Q: A tryptophan sits just past a run of charged residues in a loop of our target, a DUF3303 domain-containing protein from Alphaproteobacteria.

The target sequence is: MLFRIDYSVDVSNVPAAQERFATMDEKWDGLNLIGRWHEAGNKGFMIVEAEDMVSVGTFCHQWSDLCDLNAVPLMTDEQVGQILSA

The starting antibody Fv is: VH: EVQLVESGGGLVKPGGSLRLSCAASGFPFSSKFMNWVRQAPGKGLEWVGRIGSQNNGSPTDYAAPVKGRFTISRDDSKNTLYLQMNSLKSEDTAVYYCTTLYRDSDDDTIFSYWGQGTLVTVSS VL: QSVLTQPPSVSGAPGQRVTISCTGSSSILGDGRSVYWYQQLPGTAPKLIIYGDDERSSGVPDRFSASKSGPSASLAITGLQAEDEADYYCQSLVFGGIIRLVFGTGTKVTVL

Computed backbone of the complex, before any changes:
């Protein structure tokens, strides 16, 4: 199942988030990272393939004290086609 | 017990090349940023460069004096960090340390481990 | 290039207090940036003694303390002992185009 995980970092948390990013052992259990992009302005997102929602939630929990995170499930063209043919 | 052990240092002529290795054990090497830091005889510590974890695509950053001449790589299956040094100059003479600075995800403790260093002498 | 400035040396008698300053630009050591302190005993690799501005690493005596205020950080050693004779470095993580470590110029502590 594909997810987009958006993040934003409040200005007051930027130094701490930068340090954690540079030093933290991120855990990726149950996730396959397709890509991660960092926008100008303390925001970014990643696309992951996830085994289940617990895997997504476990990853987000590593950051939820410093970042606002939003995980959005995604459909492929194939899945949209399955819906339209039902 | 955490260990970082550098090897491959020695005497080399200006313009020459040398490859340093750093064998790591006792911590989750594959998930850590790793750094090279050097110290010229009687001088202070100077950051050389870093490499990120494989999950982040092993991104590298280099200090300006070595950019384009030095290459950092890692082999996570062997828990080994490498520094390829090309076009060596006399100012590259230093003890080279591999080191990590990382946060334990469970209790926020910060750890830093350093090897013993390996001496590189660039002299004609 | 970015630098963290420290005094070249400080000295004190056994039992005295010494302090080591570490200063840099706001981009290197401003509010919200963490400072790290390392001790390097003669002939050995550096050892982390302070992280997160003021947290002691495991096994570091409480006579070592640190603080940070704006672009200024300080390491204090109270009850100075002969084994404290070493070089001391502050360090920050810098984020500007690339992620890099910036070390201070180093301070030699001499026990008289």
């Amino acid at each position: 199942m594909l997810f987009r995980i958006d993040y934003s970092v409040d200005v007051s948390n930027v130094p701490a988030a930068q340090e954690r990013f540079a030093t933290m052992d991120e855990k990726w259990d149950g996730l396959n990272l397709i890509g991660r992009w960092h926008e100008a302005g303390n925001k970014g997102f990643m696309i992951v393939e996830a085994e289940d929602m617990v895997s997504v939630g476990t990853f987000c929990h590593q950051w939820s004290d410093l970042c606002d995170l939003n995980a959005v499930p995604l459909m492929t063209d194939e899945q949209v086609g399955q819906i339209l043919s039902a | 017990e955490v260990q970082l052990v550098e090897s491959g240092g020695g005497l080399v002529k200006p313009g020459g090349s040398l490859r340093l290795s750093c064998a790591a054990s006792g911590f989750p090497f594959s998930s850590k940023f790793m750094n090279w830091v050097r110290q010229a005889p009687g001088k202070g510590l100077e950051w050389v460069g870093r490499i990120g974890s494989q999950n982040n695509g092993s991104p590298t950053d280099y200090a300006a004096p070595v950019k384009g001449r030095f290459t950092i790589s890692r082999d996570d299956s062997k828990n080994t960090l490498y520094l390829q040094m090309n076009s060596l100059k006399s100012e590259d003479t230093a003890v080279y340390y591999c080191t990590t600075l990382y946060r334990d995800s469970d209790d926020d403790t910060i750890f830093s481990y350093w090897g013993q260093g390996t001496l590189v002498t660039v002299s004609s | 290039q970015s630098v963290l400035t420290q005094p070249p040396s400080v000295s004190g008698a056994p039992g005295q207090r010494v302090t080591i300053s570490c200063t840099g630009s706001s981009s290197i050591l401003g509010d919200g940036r963490s400072v790290y302190w390392y001790q390097q005993l003669p002939g050995t690799a550096p050892k982390l003694i302070i992280y997160g501005d003021d947290e002691r690493s495991s096994g570091v005596p409480d006579r070592f303390s640190a603080s940070k205020s704006g672009p200024s950080a300080s390491l204090a050693i109270t009850g100075l002992q002969a084994e404290d004779e070493a070089d001391y470095y502050c360090q920050s993580l810098v984020f500007g185009g690339i992620i890099r470590l910036v070390f201070g110029t180093g301070t030699k502590v001499t026990v008289l």

How should I read the comparisons?

A: Every structure and binding effect is a computed estimate, not a measurement. Each candidate is built on, and compared with, the best design so far. HC and LC mark antibody heavy- and light-chain residues, numbered sequentially along each chain; unmarked residues are the target's.

Q: Does LC Phe95→Asn compromise recognition?

A: Yes, predicted recognition worsens. Neither version docks convincingly, so contacts cannot explain the loss of this CDR-L3 ring. The starting design stays.

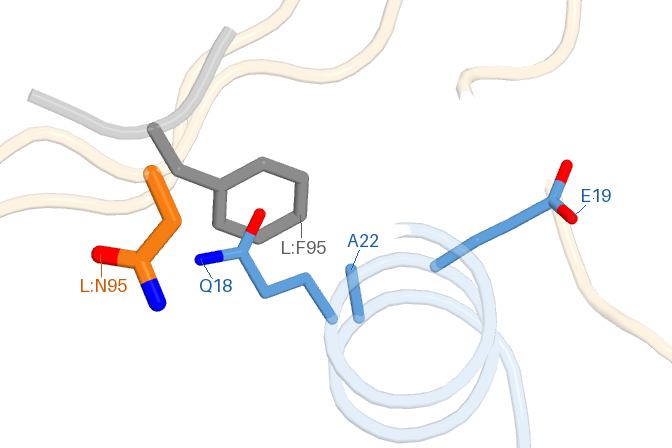
LC Phe95→Asn near Gln18, Glu19 and Ala22, with the old side chain gray, the new one orange and target residues blue. In every panel, a dashed line is a polar contact in that particular model; the text follows the consensus of the predictions, so the two can differ.

Q: Is HC Ile110→Tyr likely to hurt the interaction?

A: No, it should help. A credible pose emerges, with this CDR-H3 tyrosine against Thr23, whose methyl group may suit the broad ring. This becomes the best design so far.

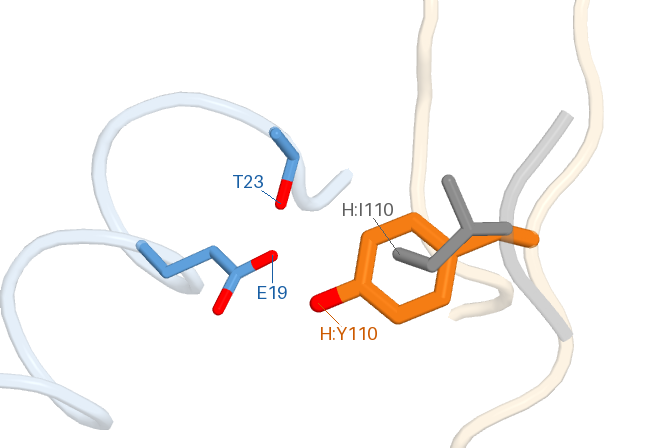
HC Ile110→Tyr near Glu19 and Thr23.

Q: Tell me if HC Asp104→Asn/HC Ser105→Gly/HC Asp106→Tyr/LC Tyr36→Asn compromises binding.

A: Yes, predicted binding falls sharply, with no reliable pose. The mutations remove the HC Ser105 hydrogen bond and HC Asp106 salt bridge to Lys27, plus the LC Tyr36 hydrogen bond to Glu19. Any could matter.

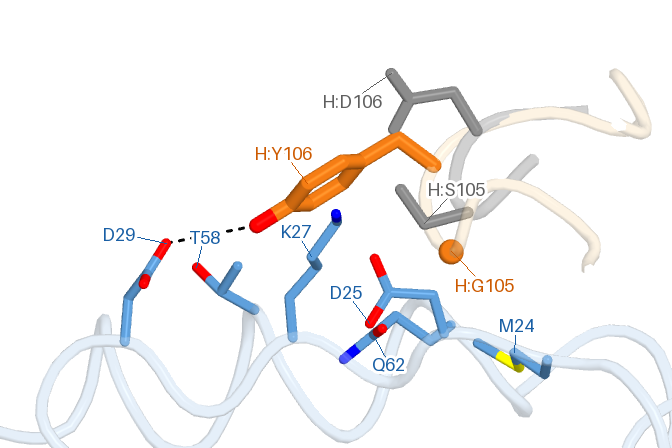
HC Ser105→Gly/HC Asp106→Tyr near Met24, Asp25 and Lys27.

Q: Gain, loss or no change from HC Arg103→Leu?

A: Little predicted change, so it is not kept. Leucine ends a like-charge encounter with Arg20, still touches Met24, and adds Asp25 to its backbone hydrogen bonding with Thr23. Losing the HC Asp108 salt bridge to Arg20 may offset that.

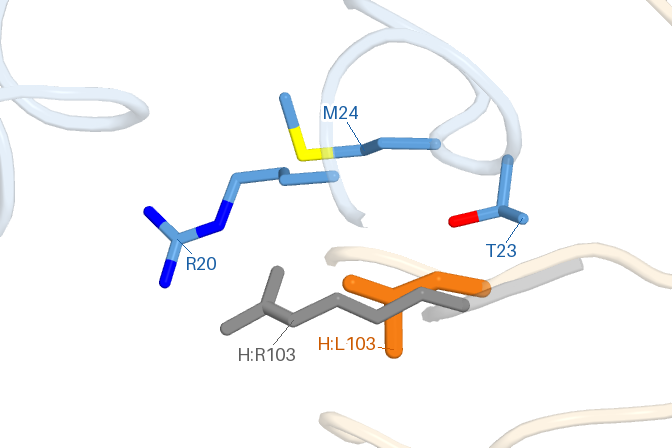
HC Arg103→Leu near Arg20, Thr23 and Met24.

Q: Does HC Ser105→Pro improve recognition?

A: No, predicted recognition is about the same, and serine stays. Proline trades a hydrogen bond to Lys27 for packing against Met24 as well as Lys27, while HC Asp108 again loses Arg20.

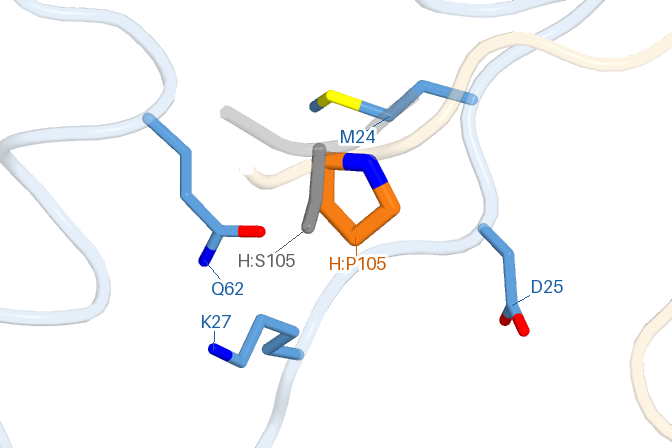
HC Ser105→Pro near Met24 and Lys27.

Q: Does HC Tyr102→Gln/HC Arg103→Ser/LC Gly32→Ile/LC Phe95→Thr compromise recognition?

A: Yes, severely in the prediction, which finds no dependable placement. HC Arg103 lay across Arg20, Thr23 and Met24, and LC Phe95 covered Gln18 and Ala22. Smaller polar replacements may leave that surface uncovered.

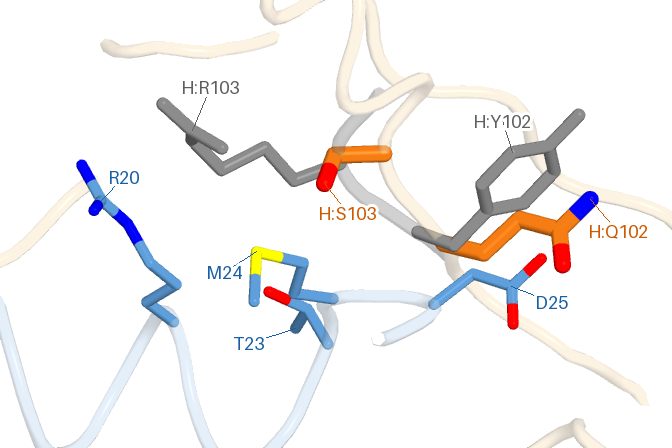
HC Tyr102→Gln/HC Arg103→Ser near Arg20, Thr23 and Met24.

Q: Would HC Phe33→Val/HC Tyr110→Asn/LC Leu93→His/LC Phe95→Pro hurt the interaction?

A: Yes, it likely hurts badly, and the pose becomes uncertain. The rings covering Gln18, Ala22 and Thr23 disappear, along with the leucine against Glu19, probably stripping away too much packing.

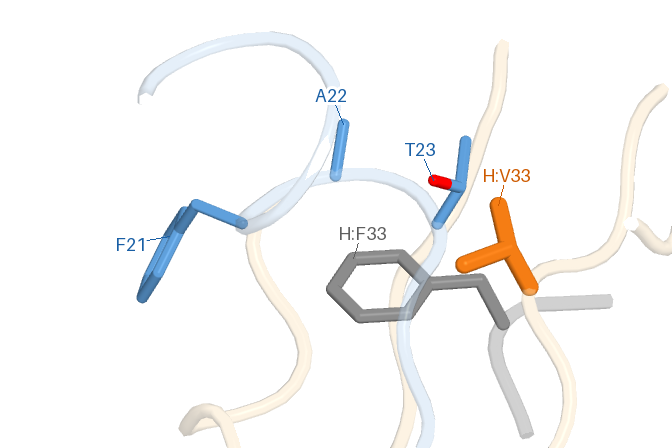
HC Phe33→Val near Phe21, Ala22 and Thr23.

Q: Tell me if HC Asn56→His/HC Arg103→Leu/HC Ser105→Pro compromises binding.

A: It doesn't; predicted binding strengthens greatly, and all three carry forward. In CDR-H2, position 56 trades a hydrogen bond to Arg36 for one to the Phe21 backbone, and rests against that residue. HC Leu103 bonds backbone to backbone with Thr23 and Asp25, while HC Pro105 meets Met24, Asp25, Lys27 and Gln62. HC Asp104 takes over the Lys27 salt bridge from HC Asp106. Leucine and proline were each neutral alone, so the gain may come from histidine or from the combination.

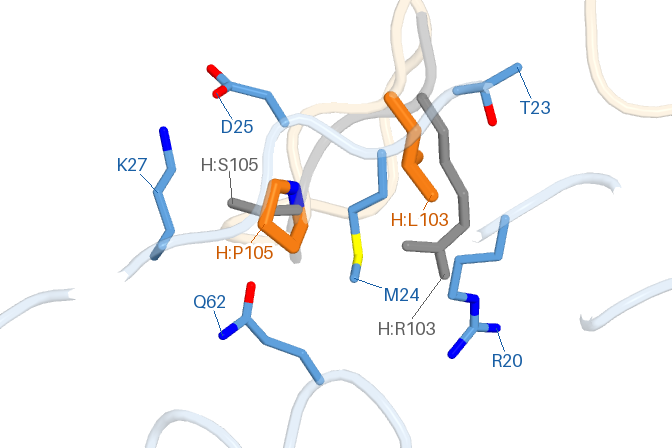
HC Arg103→Leu/HC Ser105→Pro near Thr23, Met24, Asp25 and Lys27.

Q: Gain, loss or no change from HC Phe33→Tyr/HC Tyr102→Gln/LC Ser34→Thr/LC Phe95→Lys?

A: A large predicted loss, without a trustworthy pose. HC Phe33 and LC Phe95 flanked Ala22, HC Tyr102 lay against Asp25, and LC Ser34 hydrogen-bonded to Glu19. Added polarity around the small, nonpolar alanine is one possible cause.

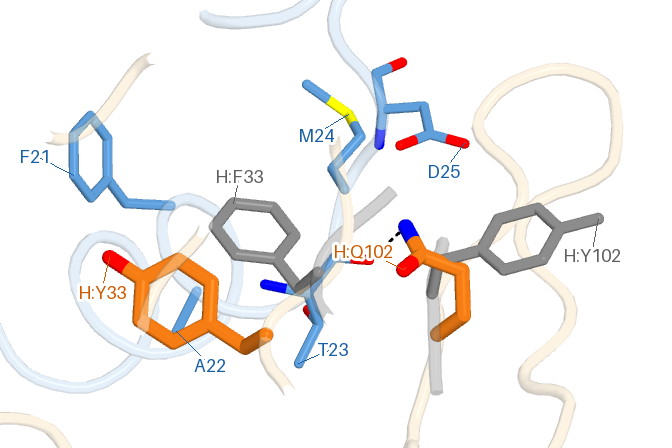
HC Phe33→Tyr/HC Tyr102→Gln near Ala22, Thr23 and Asp25.

Q: Does HC Tyr102→Asn/HC Asp104→Gln/HC Asp106→Glu/LC Gly32→Asp improve recognition?

A: No, predicted recognition worsens. HC position 102 leaves Asp25, and the neutral glutamine cannot keep the Lys27 salt bridge. LC Asp32 gains contact with Pro15, but LC Arg33 loses its packing there.

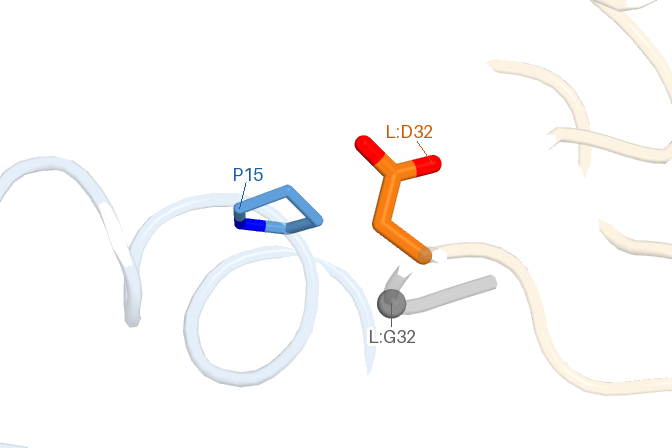
LC Gly32→Asp beside Pro15.

Q: Does HC Asn55→His/HC Phe111→Tyr/LC Asp31→Glu/LC Ser34→Tyr compromise recognition?

A: No, predicted recognition improves, and all four are kept. HC His55 retains Leu33 and also reaches Trp28, a plausible partner for its ring. LC Tyr34 lies against Glu19, replacing serine's hydrogen bond. The other two make no lasting contact, and no mutation can be credited individually.

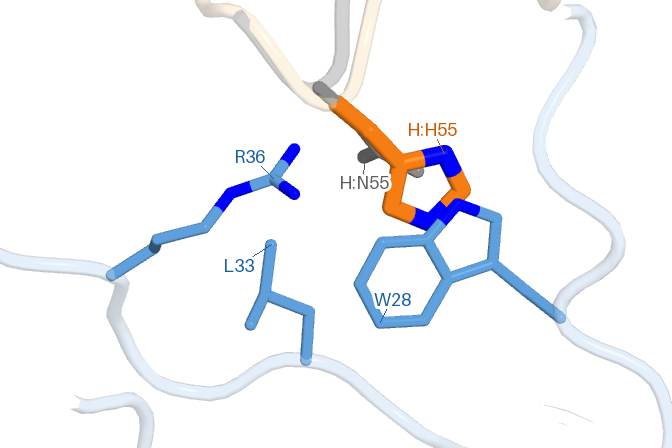
HC Asn55→His near Trp28 and Leu33.

Q: Is HC Ser31→Met/HC Lys32→Arg/HC Tyr110→Met/LC Leu93→Ile likely to hurt the interaction?

A: Yes, it likely hurts a great deal. HC Arg32 preserves the Asp25 salt bridge and HC Met31 reaches Trp28, but the methionines give up hydrogen bonds to Asp25 and Thr23. LC Ile93 only grazes Thr23, where leucine sat snugly, and HC His56 loses its backbone bond to Phe21.

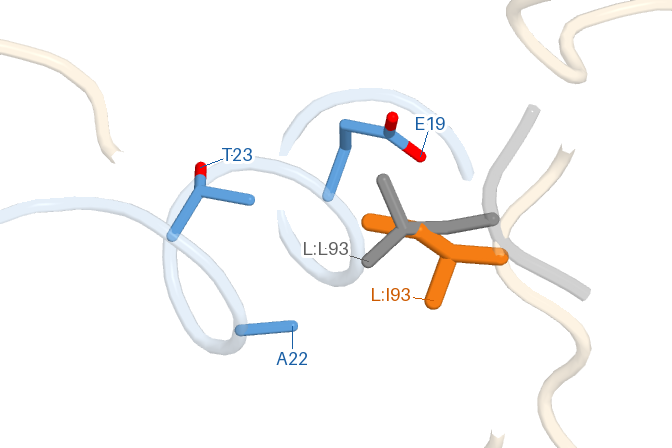
LC Leu93→Ile near Glu19, Ala22 and Thr23.

Q: Tell me if HC His56→Phe/HC Tyr102→Leu/LC Gly32→Ile/LC Tyr36→Gln compromises binding.

A: Yes, predicted binding is far weaker, with no convincing pose. Phenylalanine cannot reproduce histidine's hydrogen bond to the Phe21 backbone, and the tyrosines serving Asp25 and Glu19 are gone. The blame cannot be apportioned.

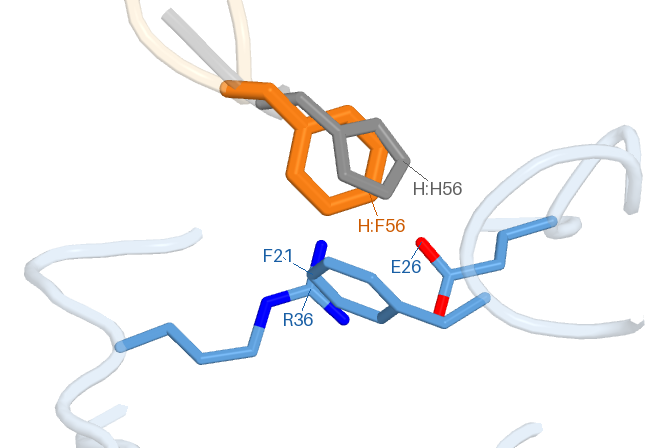
HC His56→Phe, laid onto the earlier design's pose, near Phe21, Glu26 and Arg36.

Q: Gain, loss or no change from HC Leu101→Phe?

A: A predicted loss. The ring contacts Thr23 more fully than leucine does, but LC Leu93 shifts from Thr23 to Glu19. Crowding is possible, though the contacts do not settle it.

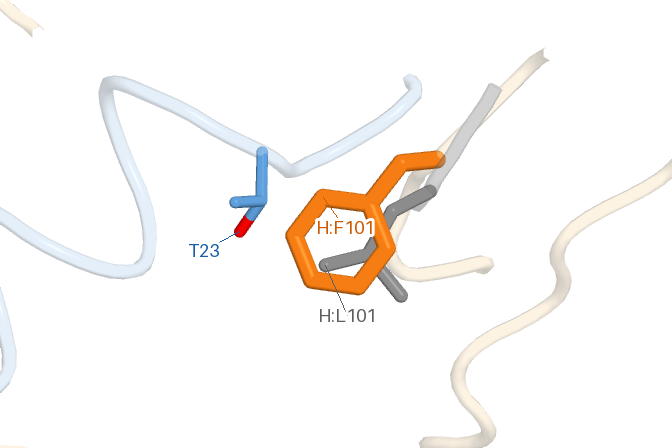
HC Leu101→Phe beside Thr23.

Q: Does HC His55→Met/HC Pro105→Lys/LC Leu93→Arg improve recognition?

A: No, predicted recognition worsens greatly. Methionine keeps Trp28 but loses Leu33, and lysine brings positive charge near Arg20 while abandoning Asp25, Lys27 and Gln62. LC Arg93 gains a salt bridge to Glu19, yet HC Arg50 and HC His56 lose their hydrogen bonds to the target backbone.

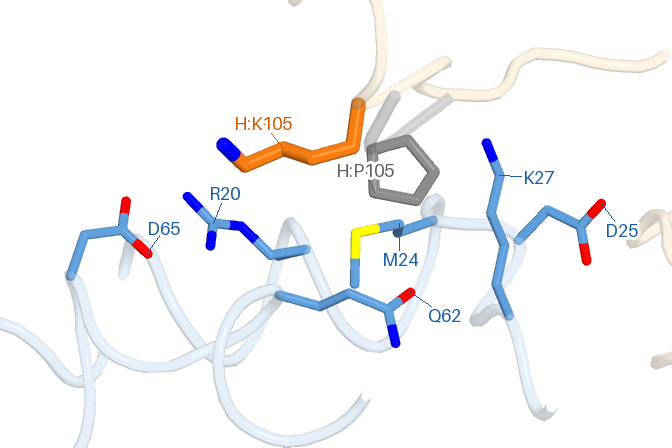
HC Pro105→Lys near Arg20, Met24 and Lys27.

Q: Does HC Arg50→Leu/HC Leu103→Ile/HC Asp104→Asn/LC Tyr34→Phe compromise recognition?

A: Yes, predicted recognition drops steeply, and docking becomes unreliable. Leucine cannot replace arginine's hydrogen bond to the Ala22 backbone, nor asparagine the Lys27 salt bridge. Isoleucine's branching might also disturb backbone pairing with Thr23 and Asp25.

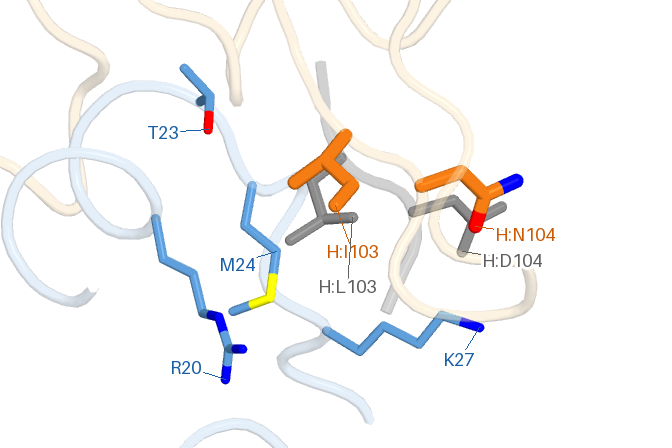
HC Leu103→Ile/HC Asp104→Asn near Thr23, Met24 and Lys27.

Q: Would HC Leu101→Phe/HC Asp106→Leu/LC Gly32→Trp/LC Phe95→Leu hurt the interaction?

A: Yes, it likely hurts badly. The first three gain packing against Thr23, Lys27 and Pro15, respectively, but LC Leu95 no longer reaches Ala22. HC Leu103 loses Arg20 and LC Leu93 loses Thr23. HC Leu101→Phe was already unfavorable alone, so it probably contributes.

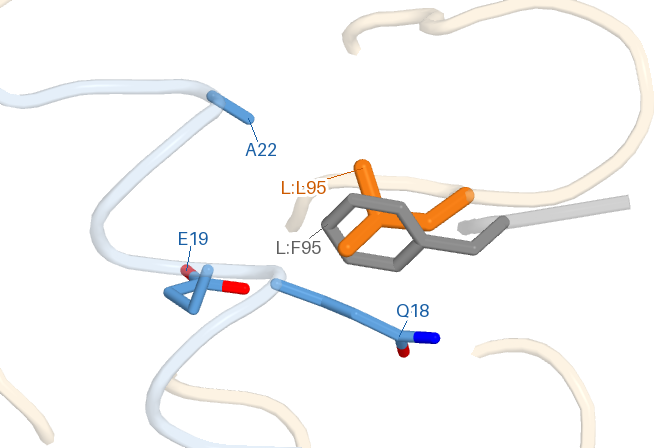
LC Phe95→Leu near Gln18, Glu19 and Ala22.

Q: Which design comes out best overall?

A: The one carrying HC Asn55→His/HC Asn56→His/HC Arg103→Leu/HC Ser105→Pro/HC Ile110→Tyr/HC Phe111→Tyr/LC Asp31→Glu/LC Ser34→Tyr. It is predicted to bind far better than the start, with moderate confidence in its interface.

Its sequence is: VH: EVQLVESGGGLVKPGGSLRLSCAASGFPFSSKFMNWVRQAPGKGLEWVGRIGSQHHGSPTDYAAPVKGRFTISRDDSKNTLYLQMNSLKSEDTAVYYCTTLYLDPDDDTYYSYWGQGTLVTVSS VL: QSVLTQPPSVSGAPGQRVTISCTGSSSILGEGRYVYWYQQLPGTAPKLIIYGDDERSSGVPDRFSASKSGPSASLAITGLQAEDEADYYCQSLVFGGIIRLVFGTGTKVTVL

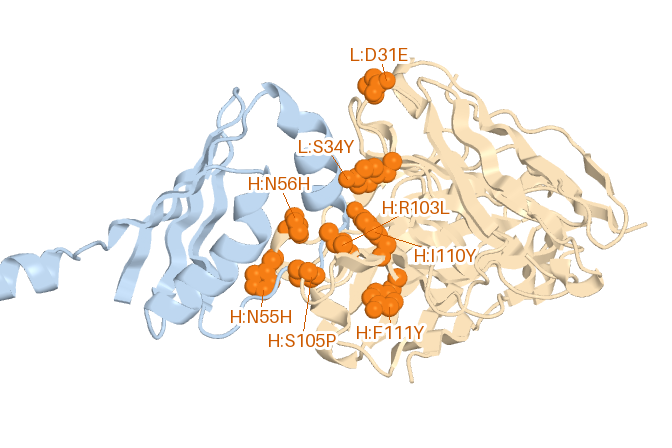
The final complex, with the target pale blue, the binder pale orange and side chains that differ from the start as orange spheres.

Q: What does this target want from a binder?

A: Along the helix, the predictions favor aromatic and nonpolar cover for Ala22 and Thr23, from HC Phe33, HC Tyr110, LC Leu93 and LC Phe95, with LC Tyr34 and LC Tyr36 at Glu19. HC Arg50, HC His56 and LC Arg33 supply hydrogen bonds to the target backbone.

Along the loop, they favor HC Leu103 pairing backbones and covering Met24 alongside HC Pro105, and the HC His55 ring against Trp28. Charges are complementary: Asp25 meets HC Lys32, supported by HC Ser31 and HC Tyr102, and Lys27 meets HC Asp104.

They disfavor extra bulk at HC position 101. More tentatively, because those mutations came in groups, they disfavor shrinking the rings around Ala22, removing hydrogen-bonding groups, neutralizing HC Asp104 and placing positive charge near Arg20.